How does a small helical protein hold on to a surface that is part oil and part salt? The target, a tetratricopeptide TPR_2 repeat protein from Syntrophothermus, poses this problem with aromatic and aliphatic side chains set among charges of both signs. A binder has to cover the first kind while finding partners, or leaving water, for the second.

The target sequence, which may be a single domain of the protein: MAGKKKLGMGLDLLLSSVQSSVNQPGGIVDWNRIQSVFDQARREDEAGNVFEAYYLYRLASDLVREKGPAITPEAKSLASQSLNNAAVILYEHGYTAQARRLLEKAVQVCPDNLTARDNLNSLLQGG

The starting design, a 63-residue minibinder: QYSKLSNEEKFKLFFELVKLAKEEGFEDLSENEILDLIMEAMRQGAYSVEEIREFIRKEKAEQ

The two are predicted to dock like this:
């Protein structure tokens, strides 16, 4: 039962922490964990582990969405950034329809995200 | 363990499993839940589409 080998750069720890935080009430603790997931996504992205980055970007966005009407502008921006970055990864790997869906969500979450809007417009013209 | 699959192979696996989940009655699982299950299967040592399919079938049957 215990003693499982590590998998990736602490993805097991992030997975366990995220699942536990879904049951926790605290907003400030949730925000710190959402930031940590996003920061890890960026590290995996920079390291070339883009599938792991894609997963973590999707997860960060999901954790923000689960907060409902209490979402701050900073949280909306982070979720939109995460969705945009996940979409870019998908586009670069040829999953254009899936990337479009994520970009639509990124714009919906934060209409002021000009990068997401520009990326979405580019896909709509080319695709 | 992840080193045995390229990034491209991981994405192909994920989207094949999303498609199969819809066809095989896993439609109540979101893409994120399917992604979580794939990541867990890889953590447990699954390296192929068939091994991960089997892991997911087992997890669904235990519900």
């Amino acid at each position: 039962m215990a003693g499982k080998k590590k998998l990736g750069m602490g993805l097991d720890l992030l997975l366990s922490s995220v699942q536990s935080s879904v049951n926790q009430p605290g907003g400030i603790v949730d925000w710190n964990r959402i930031q940590s997931v996003f920061d890890q996504a960026r590290r995996e992205d920079e390291a070339g582990n883009v599938f792991e980055a894609y997963y973590l970007y999707r997860l960060a966005s999901d954790l923000v969405r689960e907060k409902g009407p209490a979402i701050t502008p900073e949280a909306k921006s982070l979720a939109s950034q995460s969705l945009n970055n996940a979409a870019v990864i998908l586009y670069e790997h040829g999953y254009t329809a899936q990337a479009r869906r994520l970009l639509e969500k990124a714009v919906q979450v934060c209409p002021d995200n000009l990068t997401a809007r520009d990326n979405l417009n580019s896909l709509l013209q080319g695709g | 363990q992840y080193s045995k699959l390229s990034n491209e192979e991981k994405f192909k696996l994920f989207f094949e499993l999303v498609k199969l989940a819809k066809e095989e009655g896993f439609e109540d699982l979101s893409e994120n839940e399917i992604l979580d299950l794939i990541m867990e299967a890889m953590r447990q040592g699954a390296y192929s589409v068939e091994e991960i399919r089997e892991f997911i079938r087992k997890e669904k049957a235990e519900q």

All structures here, and all gains and losses, come from computation rather than experiment. Each trial makes substitutions in the binder and is compared with the template, the best design up to that point.

## Trial 1: Positions 7 and 35

What happens with N7->P + L35->I?

Prediction: The variant scores below the template. In the binder's first helix, N7 hydrogen-bonds to the backbone of target G48. Proline cannot donate that bond and keeps only the contact with target V50. In the second helix, residue 35 moves from target Y55 to R58 as the pose shifts. Either change could contribute.

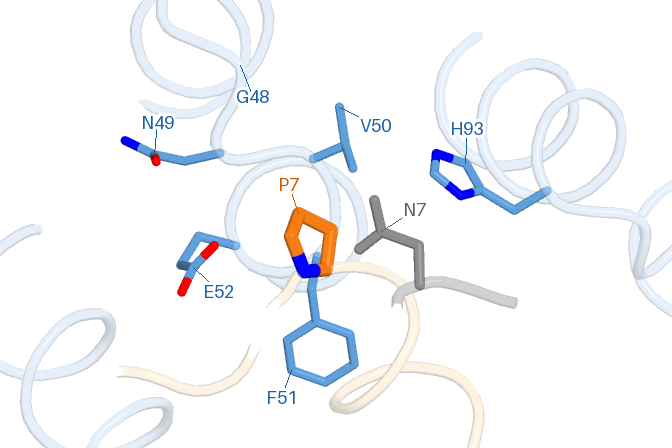
N7->P near target G48 and V50, with the old side chain gray, the new one orange and target residues blue. Here and below, any dashes link polar atoms that lie close in one sampled model; a bond that most other predictions lack is treated as absent in the text.

## Trial 2: Positions 31 and 39

How does E31->Y + M39->A fare?

Prediction: It underperforms in silico. In the second helix, tyrosine lies against target Y54 and R58 but gives up E31's salt bridge to R58. Alanine loses methionine's contacts with target F51 and Y55 and merely grazes L15. The new ring apparently does not repay these losses.

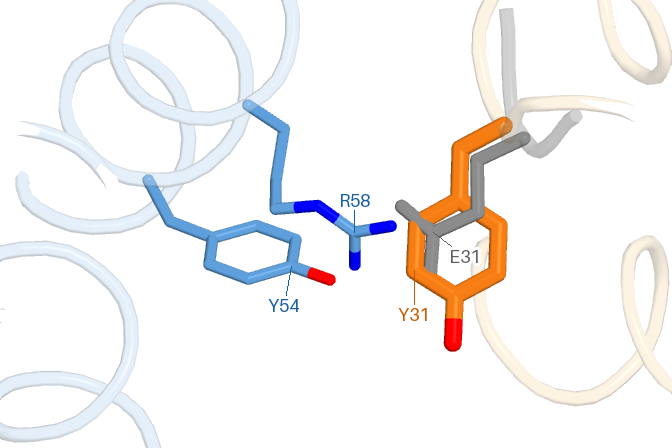
E31->Y beside target Y54 and R58, with the old binder overlaid on the new pose.

## Trial 3: Positions 11, 32, 35 and 42

What about F11->I + N32->D + L35->A + M42->R?

Prediction: The modelled interface deteriorates. The binder's F11 sits among target V50, F51, Y54, I89, L90, H93 and Y95, whereas isoleucine reaches only F51, H93 and Y95. In a different pose, residue 32 trades hydrogen bonds to target R58 and D62 for a salt bridge to R101, A35 loses target Y55, and R42 bonds to the backbone of target L15. Lost hydrophobic burial plausibly outweighs the new polar links.

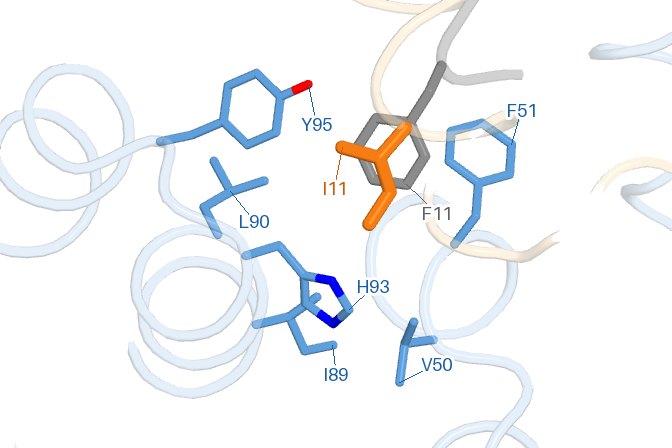
F11->I among target F51, L90, H93 and Y95, with the old binder overlaid on the new pose.

## Trial 4: Positions 14 and 39

Where does F14->L + M39->A leave the design?

Prediction: A weaker binder is expected. In the first helix, leucine keeps phenylalanine's contact with target F51 but misses Y54, while A39 again lets go of target F51 and Y55. Trimming both side chains in this pose probably leaves the target's aromatics less well covered.

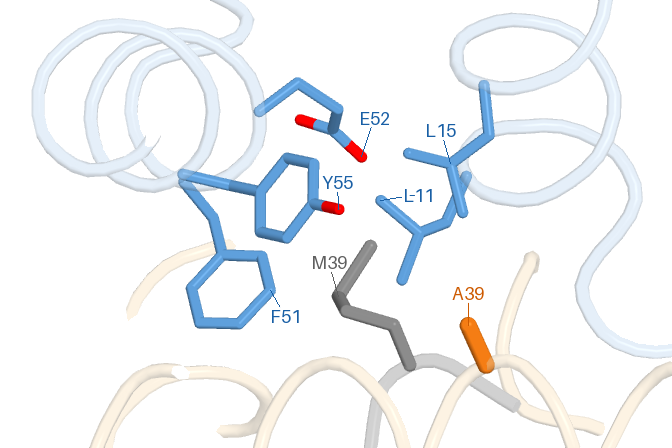
M39->A near target L15, F51 and Y55.

## Trial 5: Positions 10 and 11

What comes of K10->Y + F11->I?

Prediction: The pair scores far below the template. The model cannot place the binder reliably, so only the old contacts offer clues. The binder's K10 lays its chain along target F51 and pairs its charge with E52. Tyrosine lacks that charge, and the neighbouring F11 ring is removed too.

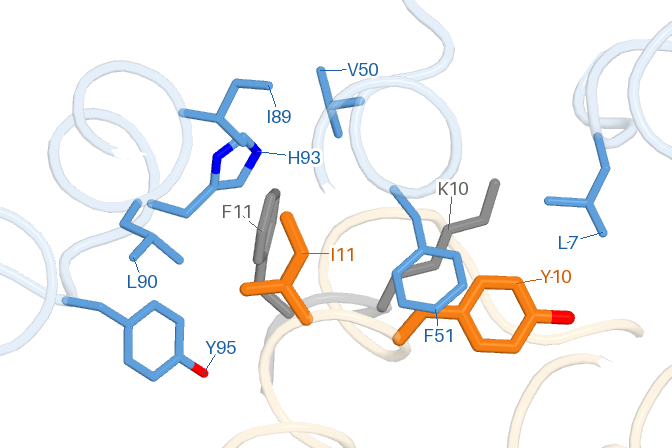
K10->Y and F11->I near target V50, F51, H93 and Y95.

## Trial 6: Positions 1, 2, 7 and 35

How does the design respond to Q1->M + Y2->R + N7->R + L35->I?

Prediction: It is predicted to bind much more weakly, and its position becomes uncertain. In the template, Q1 has no steady partner, Y2 in the opening loop touches target L7, and L35 meets target Y55. Arginine may fit poorly where the short N7 reaches the target backbone, but the substitutions cannot be separated.

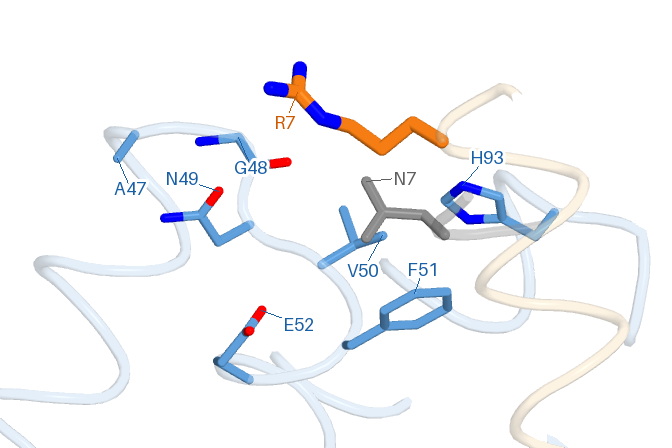
N7->R beside target G48, N49 and V50.

## Trial 7: Positions 10, 11, 15 and 31

What is the effect of K10->R + F11->V + F15->E + E31->L?

Prediction: The modelled interface deteriorates sharply, with no dependable arrangement left. Arginine preserves K10's charge, but valine shrinks F11, and leucine cannot replace E31's salt bridge to target R58. Glutamate also puts a charge where F15 lies against target L90, Y95 and Q98. Losing both rings is a likely cause.

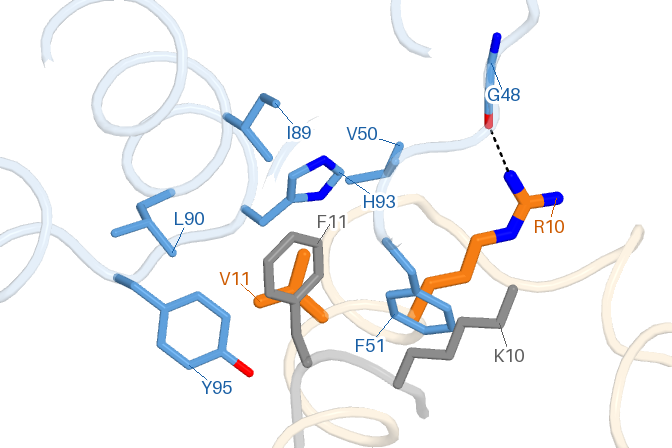
K10->R and F11->V near target F51, I89, H93 and Y95.

## Trial 8: Positions 15 and 31

And F15->V + E31->D?

Prediction: This variant underperforms badly in silico, and its docking is unresolved. Both substitutions keep the general chemistry while shortening the side chain. Valine may fall short of target L90 and Y95, and aspartate of target R58, which suggests that reach matters at one or both positions.

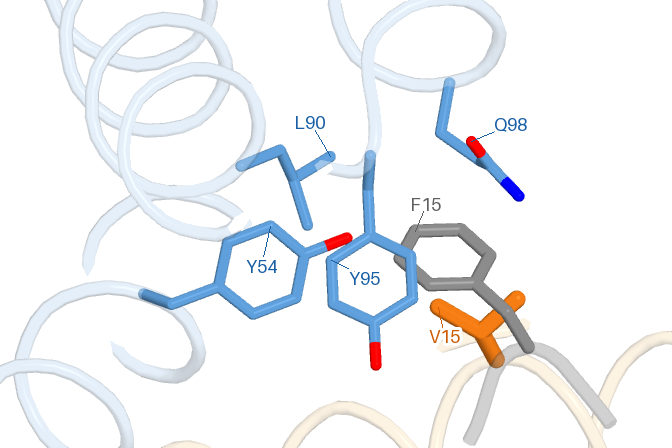
F15->V facing target L90, Y95 and Q98.

## Trial 9: Positions 2, 10, 31 and 35

What follows from Y2->F + K10->Q + E31->P + L35->M?

Prediction: A much weaker binder is expected. Positions 2 and 35 stay suited to nonpolar contact, but the charges that pair with target E52 and R58 both disappear. That could explain the drop, though there is no trustworthy pose to check it against.

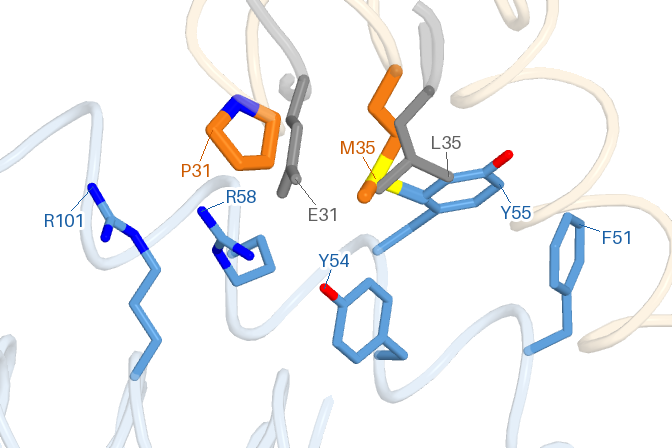
E31->P and L35->M near target Y54, Y55 and R58.

## Trial 10: Positions 7 and 11

How does N7->E + F11->L compare?

Prediction: It scores below the template. Leucine retains target F51, Y54, H93 and Y95 but loses V50, I89 and L90, so it seems to fill the pocket less completely. E7 bonds to the backbone of target F51 and E52 instead of G48. The pose shifts, and the binder's K10 loses its salt bridge to E52.

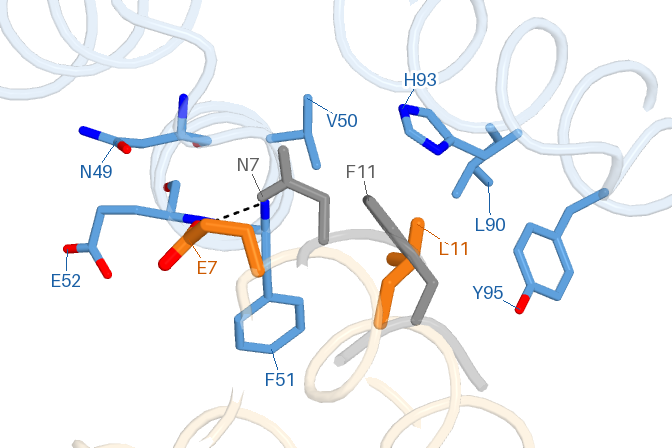
N7->E and F11->L near target N49, F51, E52 and Y95.

## Trial 11: Positions 11, 12, 32 and 42

What does F11->V + K12->V + N32->Q + M42->Y do?

Prediction: Binding is predicted to be far weaker, and the model finds no convincing placement. The binder's K12 bonds to target Y95 through its backbone, which valine could also do. Glutamine lengthens N32, the partner of target R58 and D62, and M42 has no steady contact to lose. Given the earlier trials, shrinking F11 is the leading suspect.

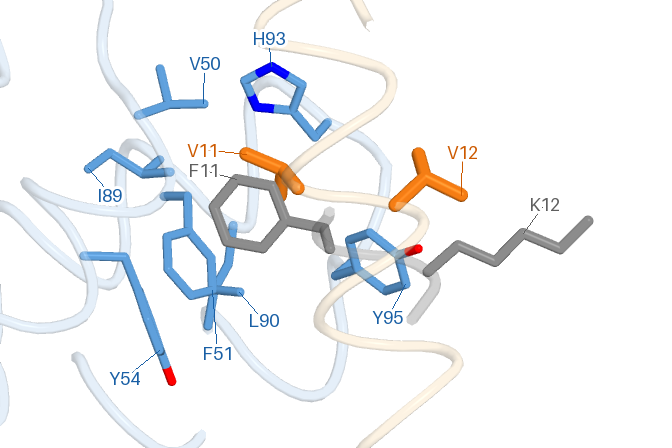
F11->V and K12->V near target F51, L90, H93 and Y95.

## Trial 12: Positions 1 and 11

What results from Q1->K + F11->E?

Prediction: The design scores far below the template, with no reliable pose. Since Q1 makes no lasting contact with the target, position 11 is the likelier cause. A carboxylate would have to shed its water to enter the largely nonpolar pocket that the ring occupies.

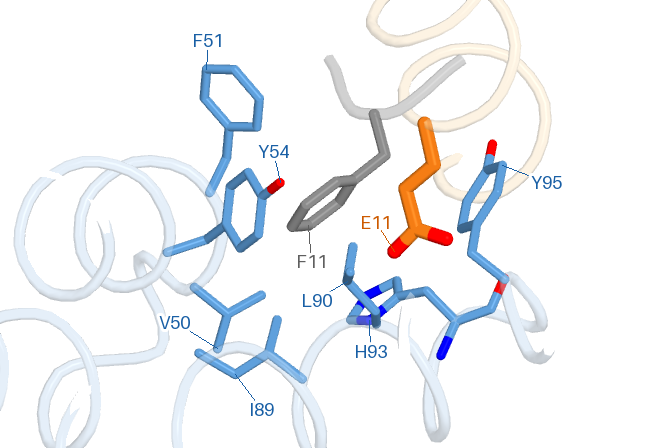
F11->E among target F51, I89, L90 and Y95, with the variant overlaid on the template's pose.

## Trial 13: Positions 7, 31, 35 and 43

How about N7->M + E31->K + L35->F + R43->Q?

Prediction: The modelled interface deteriorates severely, and the binder's placement is unclear. Methionine cannot make N7's side-chain hydrogen bond, and lysine turns the attraction to target R58 into a likely repulsion. The residues touching target Y55 and L7 change as well, so the blame cannot be assigned.

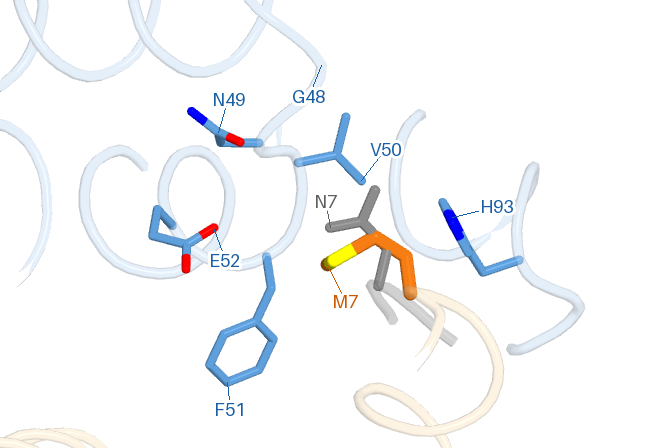
N7->M near target G48 and V50, with the variant overlaid on the template's pose.

## Trial 14: Positions 14 and 32

What happens with F14->L + N32->D?

Prediction: The pair outperforms the template in silico. D32 exchanges asparagine's hydrogen bonds to target R58 and D62 for salt bridges to R101 and K105. In the shifted pose, the binder's L14 touches target L7 as well as F51 and Y54. Binder E31 leaves target R58 for a hydrogen bond to Q98, binder D36 takes over the R58 salt bridge, and N7 gains a bond to the target's V50 backbone.

Better charge matching is a plausible reason. Yet each substitution has already appeared in a losing combination, so neither earns the credit alone. Both carry forward in the new template.

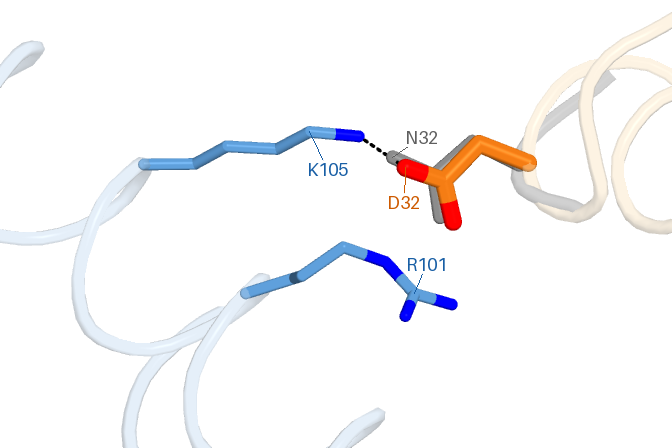
N32->D facing target R101 and K105, with the old binder overlaid on the new pose.

## Trial 15: Positions 17, 39, 42 and 51

Where does L17->I + M39->E + M42->I + E51->M lead?

Prediction: It is expected to be a weaker binder. E39 still touches target Y55 but sits near target D62, and the shift brings binder E40 near target E66, both unfavorable pairings of like charges. Residue 42 gives up target L7 and F51 while gaining L15, and the binder's L14 loses target L7 and Y54. I17 picks up target L11, and position 51, in the third helix, remains out of contact. Repulsion and lost packing probably both count.

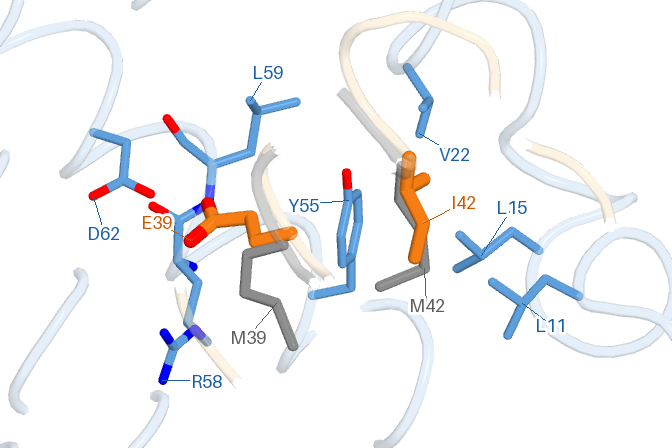
M39->E and M42->I near target L11, L15, Y55 and D62, with the old binder overlaid on the new pose.

## Trial 16: Positions 1, 19, 35 and 39

What comes of Q1->S + K19->E + L35->I + M39->A?

Prediction: This variant is predicted to bind more tightly. Positions 1 and 19 have no steady target contact before or after. I35 rests against target R58, which leucine only brushed, and A39 stays against target Y55, though without the earlier backbone hydrogen bond. As the pose shifts, binder Y2 meets target F51 and hydrogen-bonds to E52, and N7 gains a bond to the F51 backbone. Binder L14 and M42 lose target L7, and E31 loses target Q98.

L35->I and M39->A both featured in losses on the starting design, so their value may depend on the pose or on accompanying changes. All four substitutions enter the template.

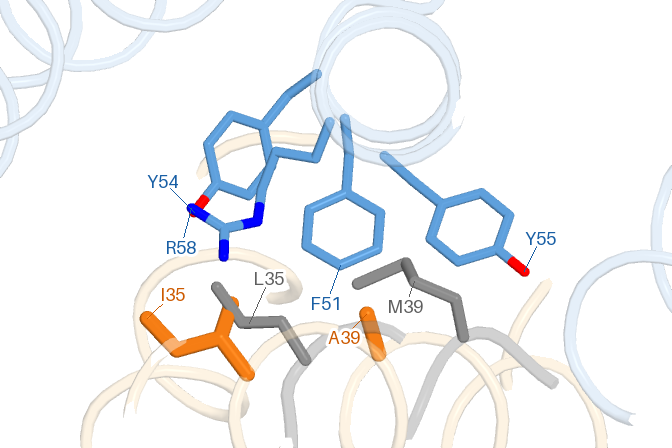
L35->I and M39->A near target Y55 and R58, with the old binder overlaid on the new pose.

## Trial 17: Positions 4 and 37

How does K4->G + L37->Y fare?

Prediction: It underperforms in silico. Loop position 4 has no steady contact either way. In the second helix, L37 only skims target G10, while tyrosine reaches L15 and V18. The shifted binder gains further contacts with target L11 and L14, but its Y2 and K10 lose their bonds to target E52, and its E33 leaves target L7. The extra nonpolar contact seems not to cover that cost.

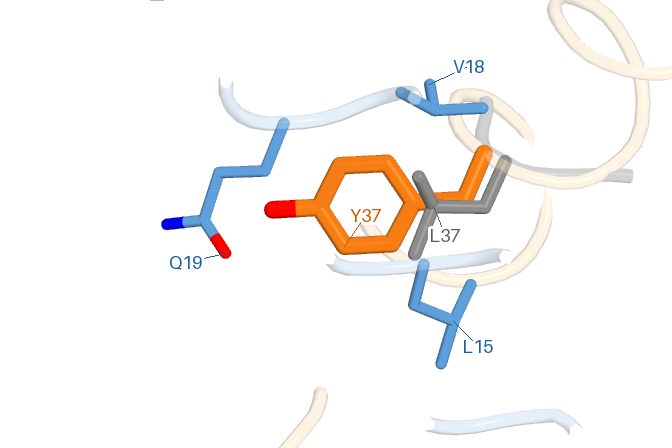
L37->Y near target L15 and V18, with the old binder overlaid on the new pose.

## Trial 18: Positions 27, 28, 29 and 40

What is the effect of E27->Y + D28->E + L29->A + E40->D?

Prediction: The modelled interface deteriorates. The binder loop at 27 to 29 loses its contact with target K6. D40 keeps the hydrogen bond to target Y55 but, being shorter, misses target L14. The pose shifts, again breaking the links from binder Y2 and K10 to target E52, a likely part of the loss.

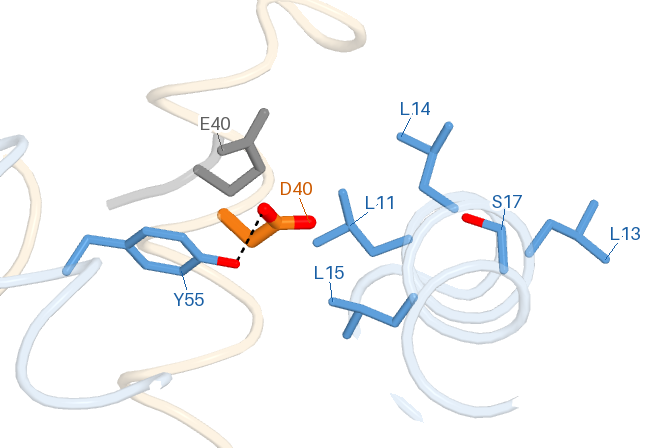
E40->D near target L14 and Y55.

## What this target wants

The best design comes from trial 16 and carries Q1->S + F14->L + K19->E + N32->D + L35->I + M39->A. It scores far above the start, with a confidently modelled interface.

Its sequence: SYSKLSNEEKFKLLFELVELAKEEGFEDLSEDEIIDLIAEAMRQGAYSVEEIREFIRKEKAEQ

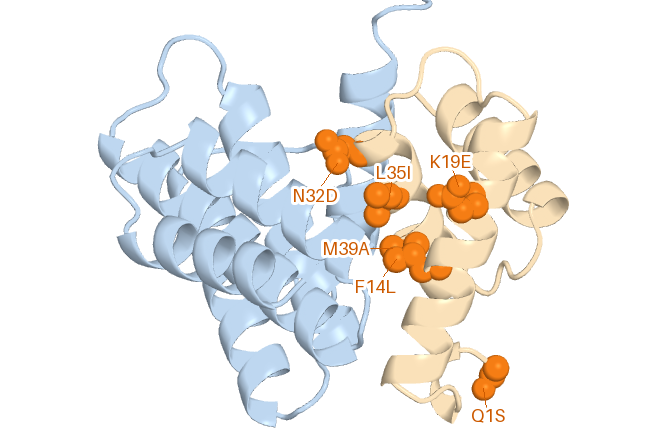
The final complex, with the target pale blue, the binder pale orange and side chains that differ from the start as orange spheres.

The predictions favor large aromatic side chains at binder positions 11 and 15, with F11 in the pocket lined by target F51, Y54, I89, L90 and Y95, and F15 against L90, Y95 and Q98. Every variant that replaces either ring loses ground, although none does so as a lone substitution. Beside them, the models favor a short hydrogen-bonding N7 at the target's G48 to F51 backbone, with Y2 and a positive K10 holding target E52.

On the second helix, the predictions favor acids facing the target's basic residues: E31 with R101, D32 with R58 and K105, and D36 with R58. The binder's long E40 reaches both L14 and Y55 on the target. Modest nonpolar residues serve at binder positions 14, 35 and 39, but only in the combinations found here.

The models argue against shrinking or charging the two rings, adding acid near target D62, where binder D36 already sits close, and gaining peripheral contacts at the expense of the bonds to target E52.